# Design review: a minibinder against a CdiI immunity protein

The surface covered by the starting binder was largely helical, with hydrophobic side chains lying among charged and polar ones and loops alongside. It belonged to a CdiI immunity protein domain-containing protein from Actinomycetes.

Target sequence: MRNRCWAGLGRPGRSALDQVRLFLATLVADASGLDEVRANVARLAEVDPETVERGARALDDLLAAPPADGTLAWLVAWDANTVLDDDTSDTVAAQWLRELAEVLREVLAHVPGLSNKNV

Starting binder, 93 residues: EDEKELLIREYLQRLNALYGNVSDEEIEEIISLFRTWRERKELVLRKGGSATPEEIRAERRARRRFKRTFKKYADAADPQDYLAYVNLIKIII

Co-folded model of the target and the binder:
């Protein structure tokens, strides 16, 4: 409601937290693990790499300015639908979120990996 | 929330028109799964911190079942229709 122009000016109109929650709910929560996430994201990156780039940036921003205690652990358990060894630890959740960000960056580095272009 | 159902229905009807890959019965199945998830989500939101672990898991399982059933048809379509699916999920979530 306030503004949705964050993408146009490079300034986030929504918090990094909101952007990460949307990314997790959209591309991560129904996957069986990071391998399936990689496949989903790679397919998206063939046609919309900017959404993947924004997801990676939102993860970095969130991790650089962590939210209230317990929020990262909640994100991974419930928005990402992922069971971690210590599901109450923001430190463990942050590590998993960094691994997710690495997956996104790896996909972006290999765009398009499955495209059968040409001849 | 009726608006979200319309968006889901319109997307799937469009896939059927383009590819013939989703029947009216399958569309209604996905709508039914969406409704089940919405009910569970509303309960958890109403209860907030009072929601039991079982209620939270039921919402999570209903969301997963809805999304995996829906995504199956988007996965079978061209990549541009997969992007359209992703954008729609952002709206309905």
């Amino acid at each position: 409601m306030r503004n949705r122009c964050w993408a146009g000016l490079g300034r986030p109109g929504r918090s990094a937290l909101d952007q990460v929650r949307l990314f997790l709910a959209t591309l991560v929560a129904d996957a069986s693990g990071l391998d399936e996430v990689r496949a989903n994201v790679a397919r998206l990156a063939e046609v919309d790499p900017e959404t993947v780039e924004r997801g990676a940036r939102a993860l970095d921003d969130l991790l650089a300015a962590p939210p209230a205690d317990g929020t990262l652990a909640w994100l991974v358990a419930w928005d990402a639908n992922t069971v971690l060894d210590d599901d109450t630890s923001d430190t463990v959740a942050a590590q998993w979120l960094r691994e997710l960000a690495e997956v996104l960056r790896e996909v972006l580095a290999h765009v398009p990996g499955l495209s059968n272009k040409n001849v | 929330e009726d608006e979200k159902e319309l968006l889901i229905r319109e997307y799937l009807q469009r896939l059927n028109a383009l590819y013939g890959n989703v029947s009216d019965e399958e569309i209604e199945e996905i709508i039914s799964l969406f409704r089940t998830w919405r009910e569970r989500k509303e309960l958890v939101l109403r209860k907030g911190g009072s929601a039991t672990p079982e209620e939270i898991r039921a919402e999570r399982r209903a969301r997963r079942r809805f999304k995996r059933t829906f995504k199956k048809y988007a996965d079978a379509a061209d990549p541009q229709d997969y992007l359209a699916y992703v954008n729609l999920i952002k709206i309905i979530i």

All structures and binding outcomes here were computed, and none was measured. Each trial edited the best binder so far, called the working design. Initially, its third helix ran past the target's Trp78, Asp30, Glu36 and Asn40, while its fourth lay against the target's Leu22, Thr26, Leu44 and Val47.

## Trial 1: Asp78His, Gln80Val, Val86Glu

Computationally, the binder with histidine in place of Asp78, valine in place of Gln80 and glutamate in place of Val86 bound far less favorably than the working design. It had no reliable pose. Asp78, in a loop, had grazed the target's Arg43; on helix 4, Gln80 had met the target's Val47, and Val86 its Thr26. Burying a charge at 86 may have been costly, though no edit was isolated.

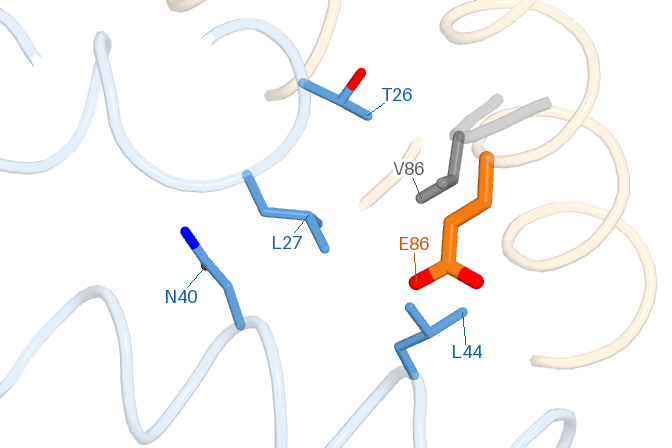
Glutamate (orange) in place of Val86 (gray), overlaid on the earlier pose, with target residues Thr26, Leu27, Asn40 and Leu44 (blue). Each close-up shows one of several predicted models, with close polar atoms joined by dashes; the description keeps to bonds found in a majority of the models.

## Trial 2: Ile93Phe

With phenylalanine in place of Ile93, affinity was estimated to be lower than the working design's. The terminal isoleucine had rested against the target's Ala25. A rigid ring may have fitted there less well, but the variant's placement was too uncertain to tell.

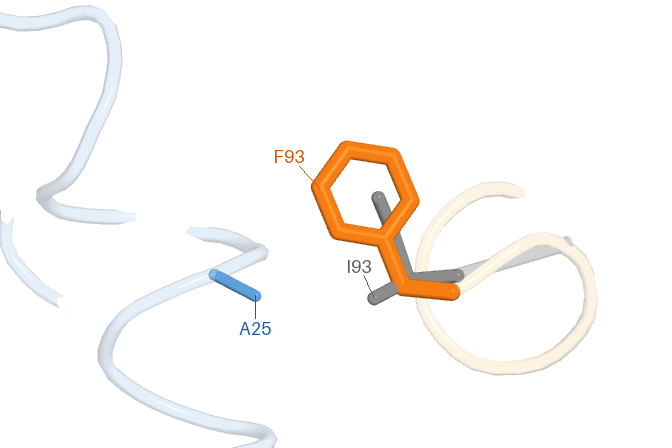
Phenylalanine in place of Ile93, overlaid on the earlier pose, near target Ala25.

## Trial 3: Arg60Ala, Lys67Val, Tyr82Phe

Judged against the working design, alanine in place of Arg60, valine in place of Lys67 and phenylalanine in place of Tyr82 greatly diminished predicted binding. No dependable pose emerged. Arg60 had lain against the target's Trp78 and hydrogen-bonded to its Asn81, Lys67 had formed a salt bridge with its Asp30, and Tyr82 had covered its Arg43 and Leu44. All three edits removed polar groups, leaving the cause unresolved.

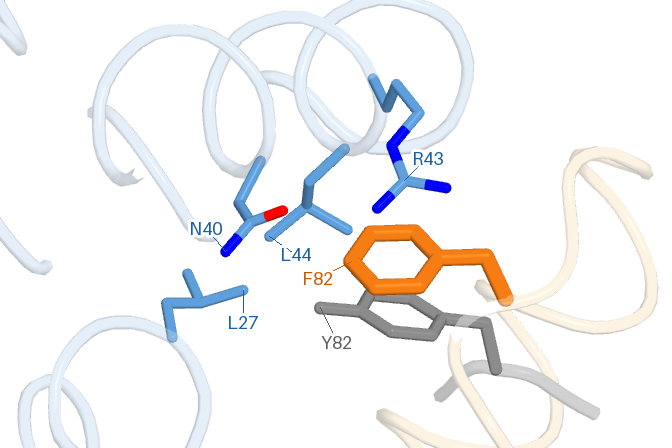
Phenylalanine in place of Tyr82, with target Leu27, Asn40, Arg43 and Leu44.

## Trial 4: Arg60Ala, Lys67Val

Computationally, the binder with just alanine in place of Arg60 and valine in place of Lys67 bound far less favorably than the working design. The helix 3 pair thus unsettled the pose even with Tyr82 intact. Alanine lacked arginine's reach toward the target's Trp78, and valine could not reproduce lysine's hydrogen bonds to the backbone of the target's Ala25 and Thr26.

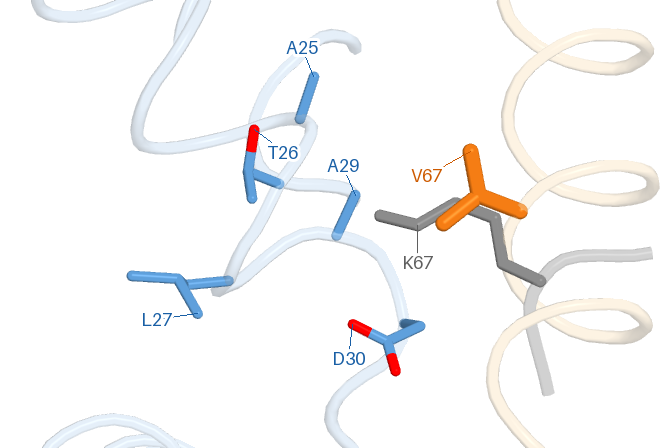
Valine in place of Lys67, with target Ala25, Thr26 and Asp30.

## Trial 5: Ile56Met, Ala77Thr, Pro79Asp

With methionine in place of Ile56, threonine in place of Ala77 and aspartate in place of Pro79, estimated affinity fell far below the working design's. Ile56 had touched the target's Trp78, the backbone of Ala77 had bonded to its Arg43, and Pro79 had met its Val47. Aspartate might have been repelled by the target's nearby Glu46, although no trustworthy pose was available to show this.

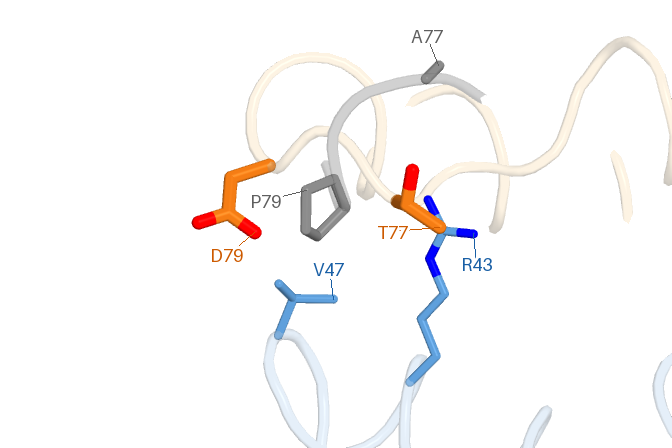
Aspartate in place of Pro79 and threonine in place of Ala77, overlaid on the earlier pose, with target Arg43 and Val47.

## Trial 6: Tyr82Glu, Ile89His

Judged against the working design, glutamate in place of Tyr82 and histidine in place of Ile89 sharply reduced predicted binding. The variant could not be placed with confidence. Both edits made helix 4 more polar, plausibly weakening its packing against the target's Leu44 and Thr26.

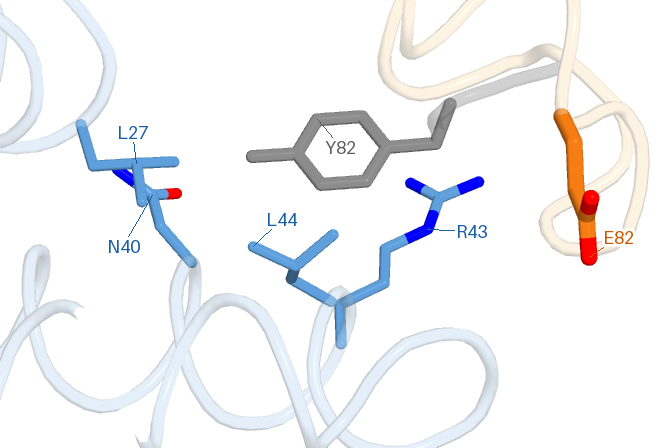
Glutamate in place of Tyr82, overlaid on the earlier pose, with target Arg43 and Leu44.

## Trial 7: Tyr85Ala, Lys90Gln, Ile93Phe

Computationally, the binder with alanine in place of Tyr85, glutamine in place of Lys90 and phenylalanine in place of Ile93 bound much less favorably than the working design. Its pose was unresolved. Tyr85 had only brushed the target's Asp30, while Lys90 had lain on the target's Leu22 and Thr26, near the like charge of its Arg54. Removing that charge did not rescue a combination containing the already unfavorable phenylalanine.

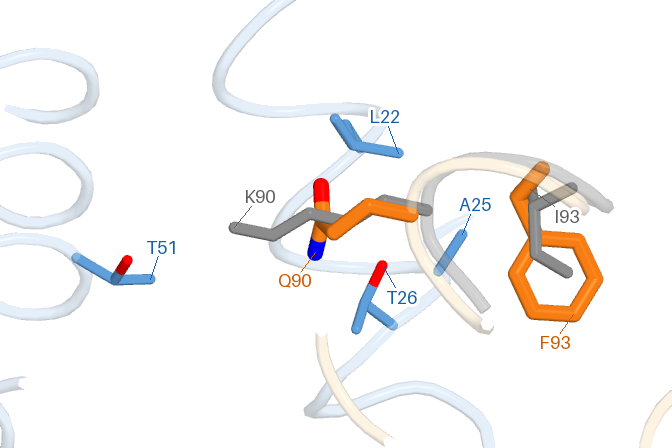
Glutamine in place of Lys90 and phenylalanine in place of Ile93, overlaid on the earlier pose, with target Leu22, Ala25 and Thr26.

## Trial 8: Leu83Met, Tyr85Phe

With methionine in place of Leu83 and phenylalanine in place of Tyr85, affinity was estimated to be far lower than the working design's. Leu83 had sat against the target's Val47 and Asp48, and Tyr85 had been peripheral. The contacts did not explain why such conservative edits left no credible pose.

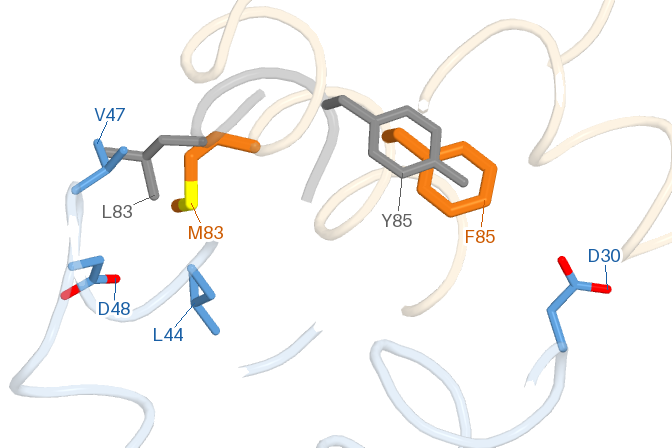
Methionine in place of Leu83 and phenylalanine in place of Tyr85, with target Asp30, Leu44, Val47 and Asp48.

## Trial 9: Arg60Leu, Tyr82Asn

Judged against the working design, leucine in place of Arg60 and asparagine in place of Tyr82 greatly weakened predicted binding. Again the placement was uncertain. Leucine could not hydrogen-bond to the target's Asn81, and asparagine offered little surface to its Arg43 and Leu44. Either loss could have mattered.

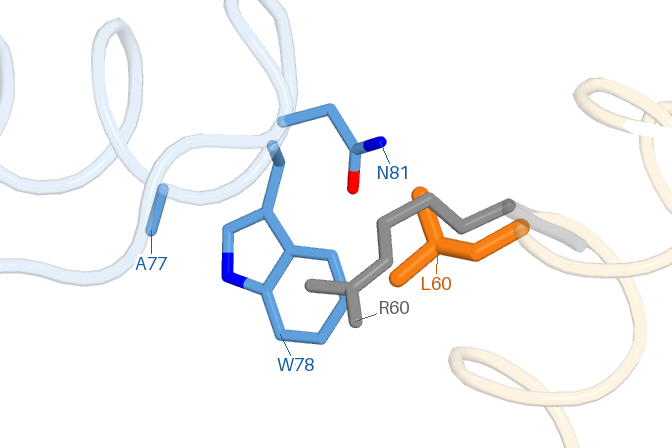
Leucine in place of Arg60, overlaid on the earlier pose, with target Trp78 and Asn81.

## Trial 10: Lys67Ala, Val86Gln

Computationally, the binder with alanine in place of Lys67 and glutamine in place of Val86 bound far less favorably than the working design. No convincing pose was found. Alanine offered little to the target's Asp30, while glutamine put a polar group where valine had met the target's Thr26. As in trial 1, position 86 may have needed a hydrophobic residue.

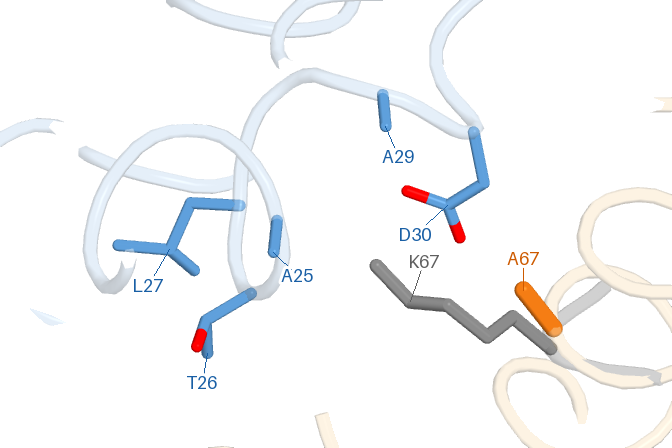
Alanine in place of Lys67, overlaid on the earlier pose, with target Ala25, Thr26 and Asp30.

## Trial 11: Arg64Gln, Leu83Ile

With glutamine in place of Arg64 and isoleucine in place of Leu83, estimated affinity was far below the working design's. The pose was unreliable. Arg64 had only skimmed the target's loop around Asp30, though its charge may have helped. Alternatively, isoleucine's different branching may have fitted poorly against the target's Val47.

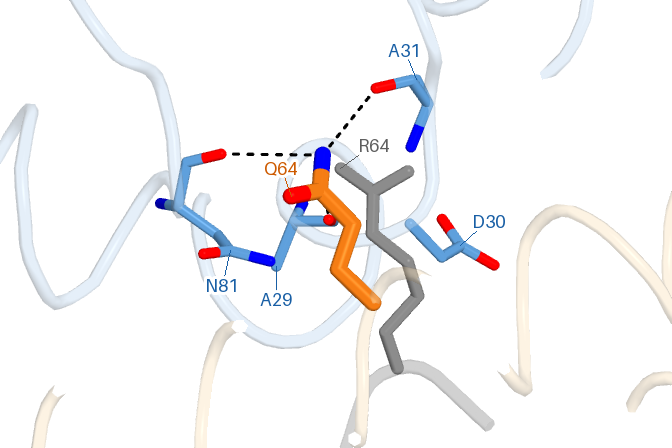
Glutamine in place of Arg64, with target Ala29, Asp30, Ala31 and Asn81.

## Trial 12: Lys67Val, Lys90Ala

Judged against the working design, valine in place of Lys67 and alanine in place of Lys90 improved predicted binding, and both were carried forward. Val67 still touched the target's Asp30, without lysine's salt bridge or hydrogen bonds. Ala90 kept contact with the target's Leu22, met its Gly8 and Leu9, and brought no charge near its Arg54.

A small, neutral residue may have let helix 4 settle closer, though neither edit was tested alone. Valine's acceptance here also shifted suspicion in trials 3 and 4 toward the loss of Arg60.

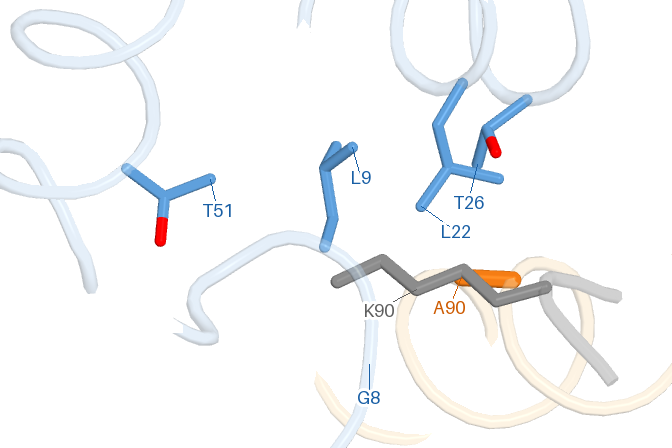
Alanine in place of Lys90, with target Gly8, Leu9, Leu22 and Thr26.

## Trial 13: Lys71Ser

Computationally, the binder with serine in place of Lys71 bound far less favorably than the working design. From helix 3, lysine had formed a salt bridge with the target's Glu36 and a hydrogen bond with its Asn40. This single edit left no dependable pose, suggesting that the site needed lysine's reach and positive charge.

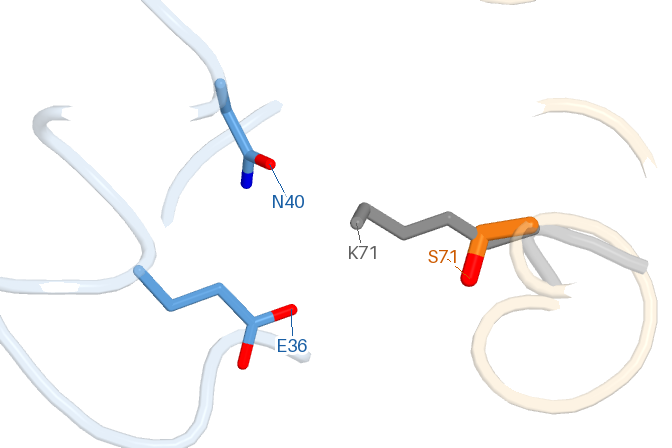
Serine in place of Lys71, overlaid on the earlier pose, with target Glu36 and Asn40.

## Trial 14: Asp75Gln, Ala90Leu

With glutamine in place of Asp75 and leucine in place of Ala90, affinity was estimated to be much lower than the working design's. Gln75 kept the backbone bond to the target's Arg43 and added a hydrogen bond to its Asn40, and the binder's Arg60 gained a salt bridge with the target's Asp79. Yet Leu90 only grazed the target's Leu9 and Leu22, where alanine had fitted closely. Its bulk may have outweighed those gains.

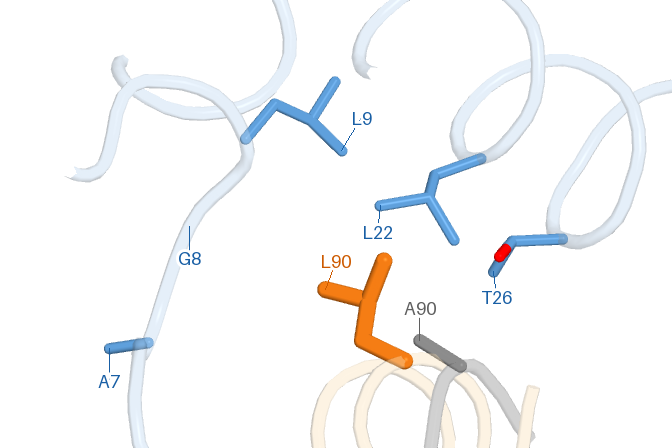
Leucine in place of Ala90, with target Gly8, Leu9, Leu22 and Thr26.

## Trial 15: Pro79Asn

Judged against the working design, asparagine in place of Pro79 strengthened predicted binding, and it was kept. At the start of helix 4, proline had by now been resting against the target's Glu46. Asparagine hydrogen-bonded to both that residue and the target's Arg43. A neutral amide can donate and accept hydrogen bonds, which probably suited these oppositely charged neighbors.

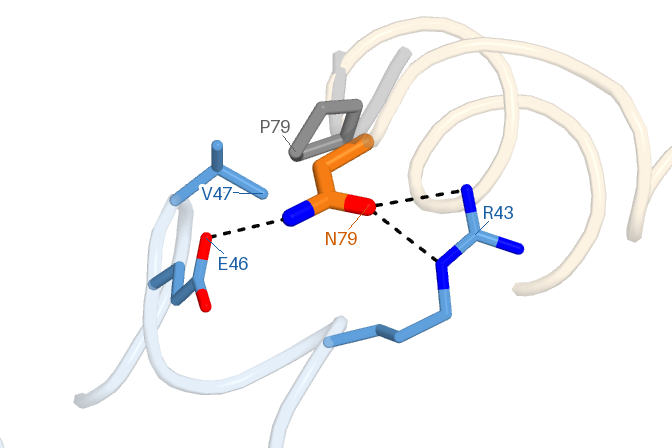
Asparagine in place of Pro79, with target Arg43, Glu46 and Val47.

## Trial 16: Arg68Lys, Asn79Ser, Val86Leu

Computationally, the binder with lysine in place of Arg68, serine in place of Asn79 and leucine in place of Val86 bound far less favorably than the working design. Arg68 had bonded to the target's Asp30 backbone and Glu36, whereas lysine bonded to its Ser32. Ser79 touched the target's Val47 but lost asparagine's hydrogen bonds. Leu86 added contact with the target's Leu44, apparently too little to offset the polar losses.

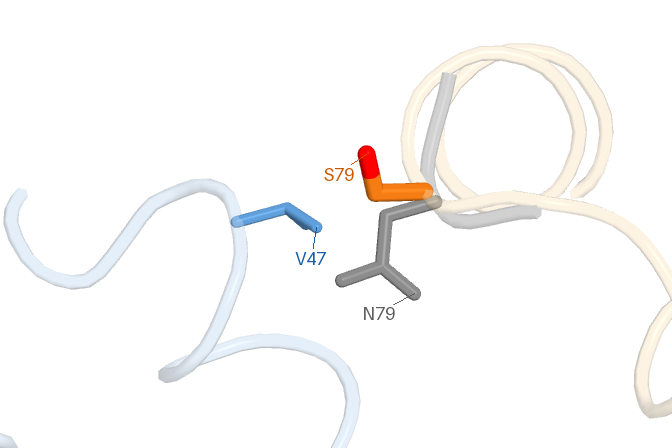
Serine in place of Asn79, with the earlier binder overlaid on the new pose, near target Val47.

## Trial 17: Arg14Tyr, Arg61Gln, Gln80Glu

With tyrosine in place of Arg14, glutamine in place of Arg61 and glutamate in place of Gln80, estimated affinity was higher than the working design's. All three were retained. On helix 1, Tyr14 met the target's Met1, where arginine had made no lasting contact. Glu80 sat more fully against the target's Val47, and the binder's Asn87 gained contact with the target's Gly8. Position 61 made no steady contact before or after. The added packing may have helped, but the credit could not be divided.

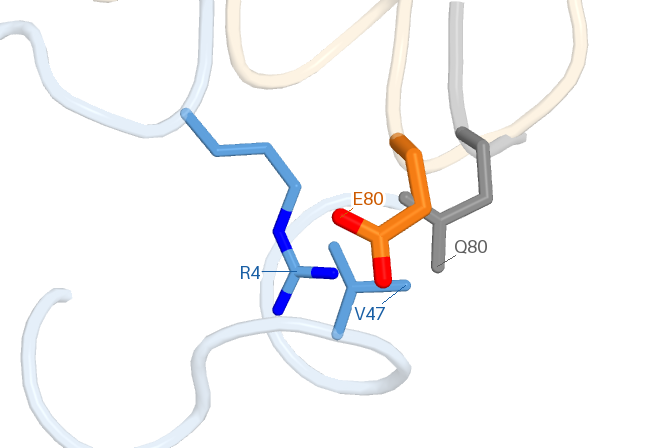
Glutamate in place of Gln80, with target Arg4 and Val47.

## The resulting design

The best design came from trial 17 and carried Tyr14, Gln61, Val67, Asn79, Glu80 and Ala90. It had a confidently modelled interface and was predicted to bind far better than the starting binder.

Final binder: EDEKELLIREYLQYLNALYGNVSDEEIEEIISLFRTWRERKELVLRKGGSATPEEIRAERQARRRFVRTFKKYADAADNEDYLAYVNLIAIII

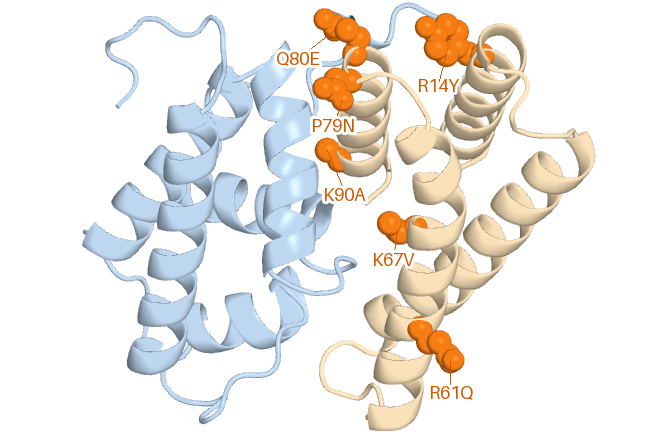
The final complex, with the target pale blue, the binder pale orange and side chains that differ from the start as orange spheres.

## What the predictions favored

Along helix 3, the predictions favored long, basic side chains: Lys71 for the target's Glu36 and Asn40, Arg68 for its Glu36 and Asp30 backbone, and Arg60 for its Trp78. A compact valine served at 67. Backbone groups at binder positions 75, 77 and 78 held the target's Arg43, and an amide at 79 linked that arginine with the target's Glu46.

Along helix 4, they favored Tyr82, Leu83 and Val86 around the target's Leu44, Ile89 against its Thr26, and a small, neutral residue at 90 beside its Gly8, Leu9 and Leu22. The binder's Leu7, Leu88 and Ile91 added hydrophobic contact with the target's Trp6, as Tyr11 and Tyr14 did with its Met1.

The clearest edits to avoid were shortening Lys71 and putting phenylalanine at 93, each unfavorable alone. Replacing Arg60, Arg68, Tyr82 or Leu83, making 86 or 89 polar, and enlarging Ala90 also lowered predicted binding, though they were tested only alongside other edits.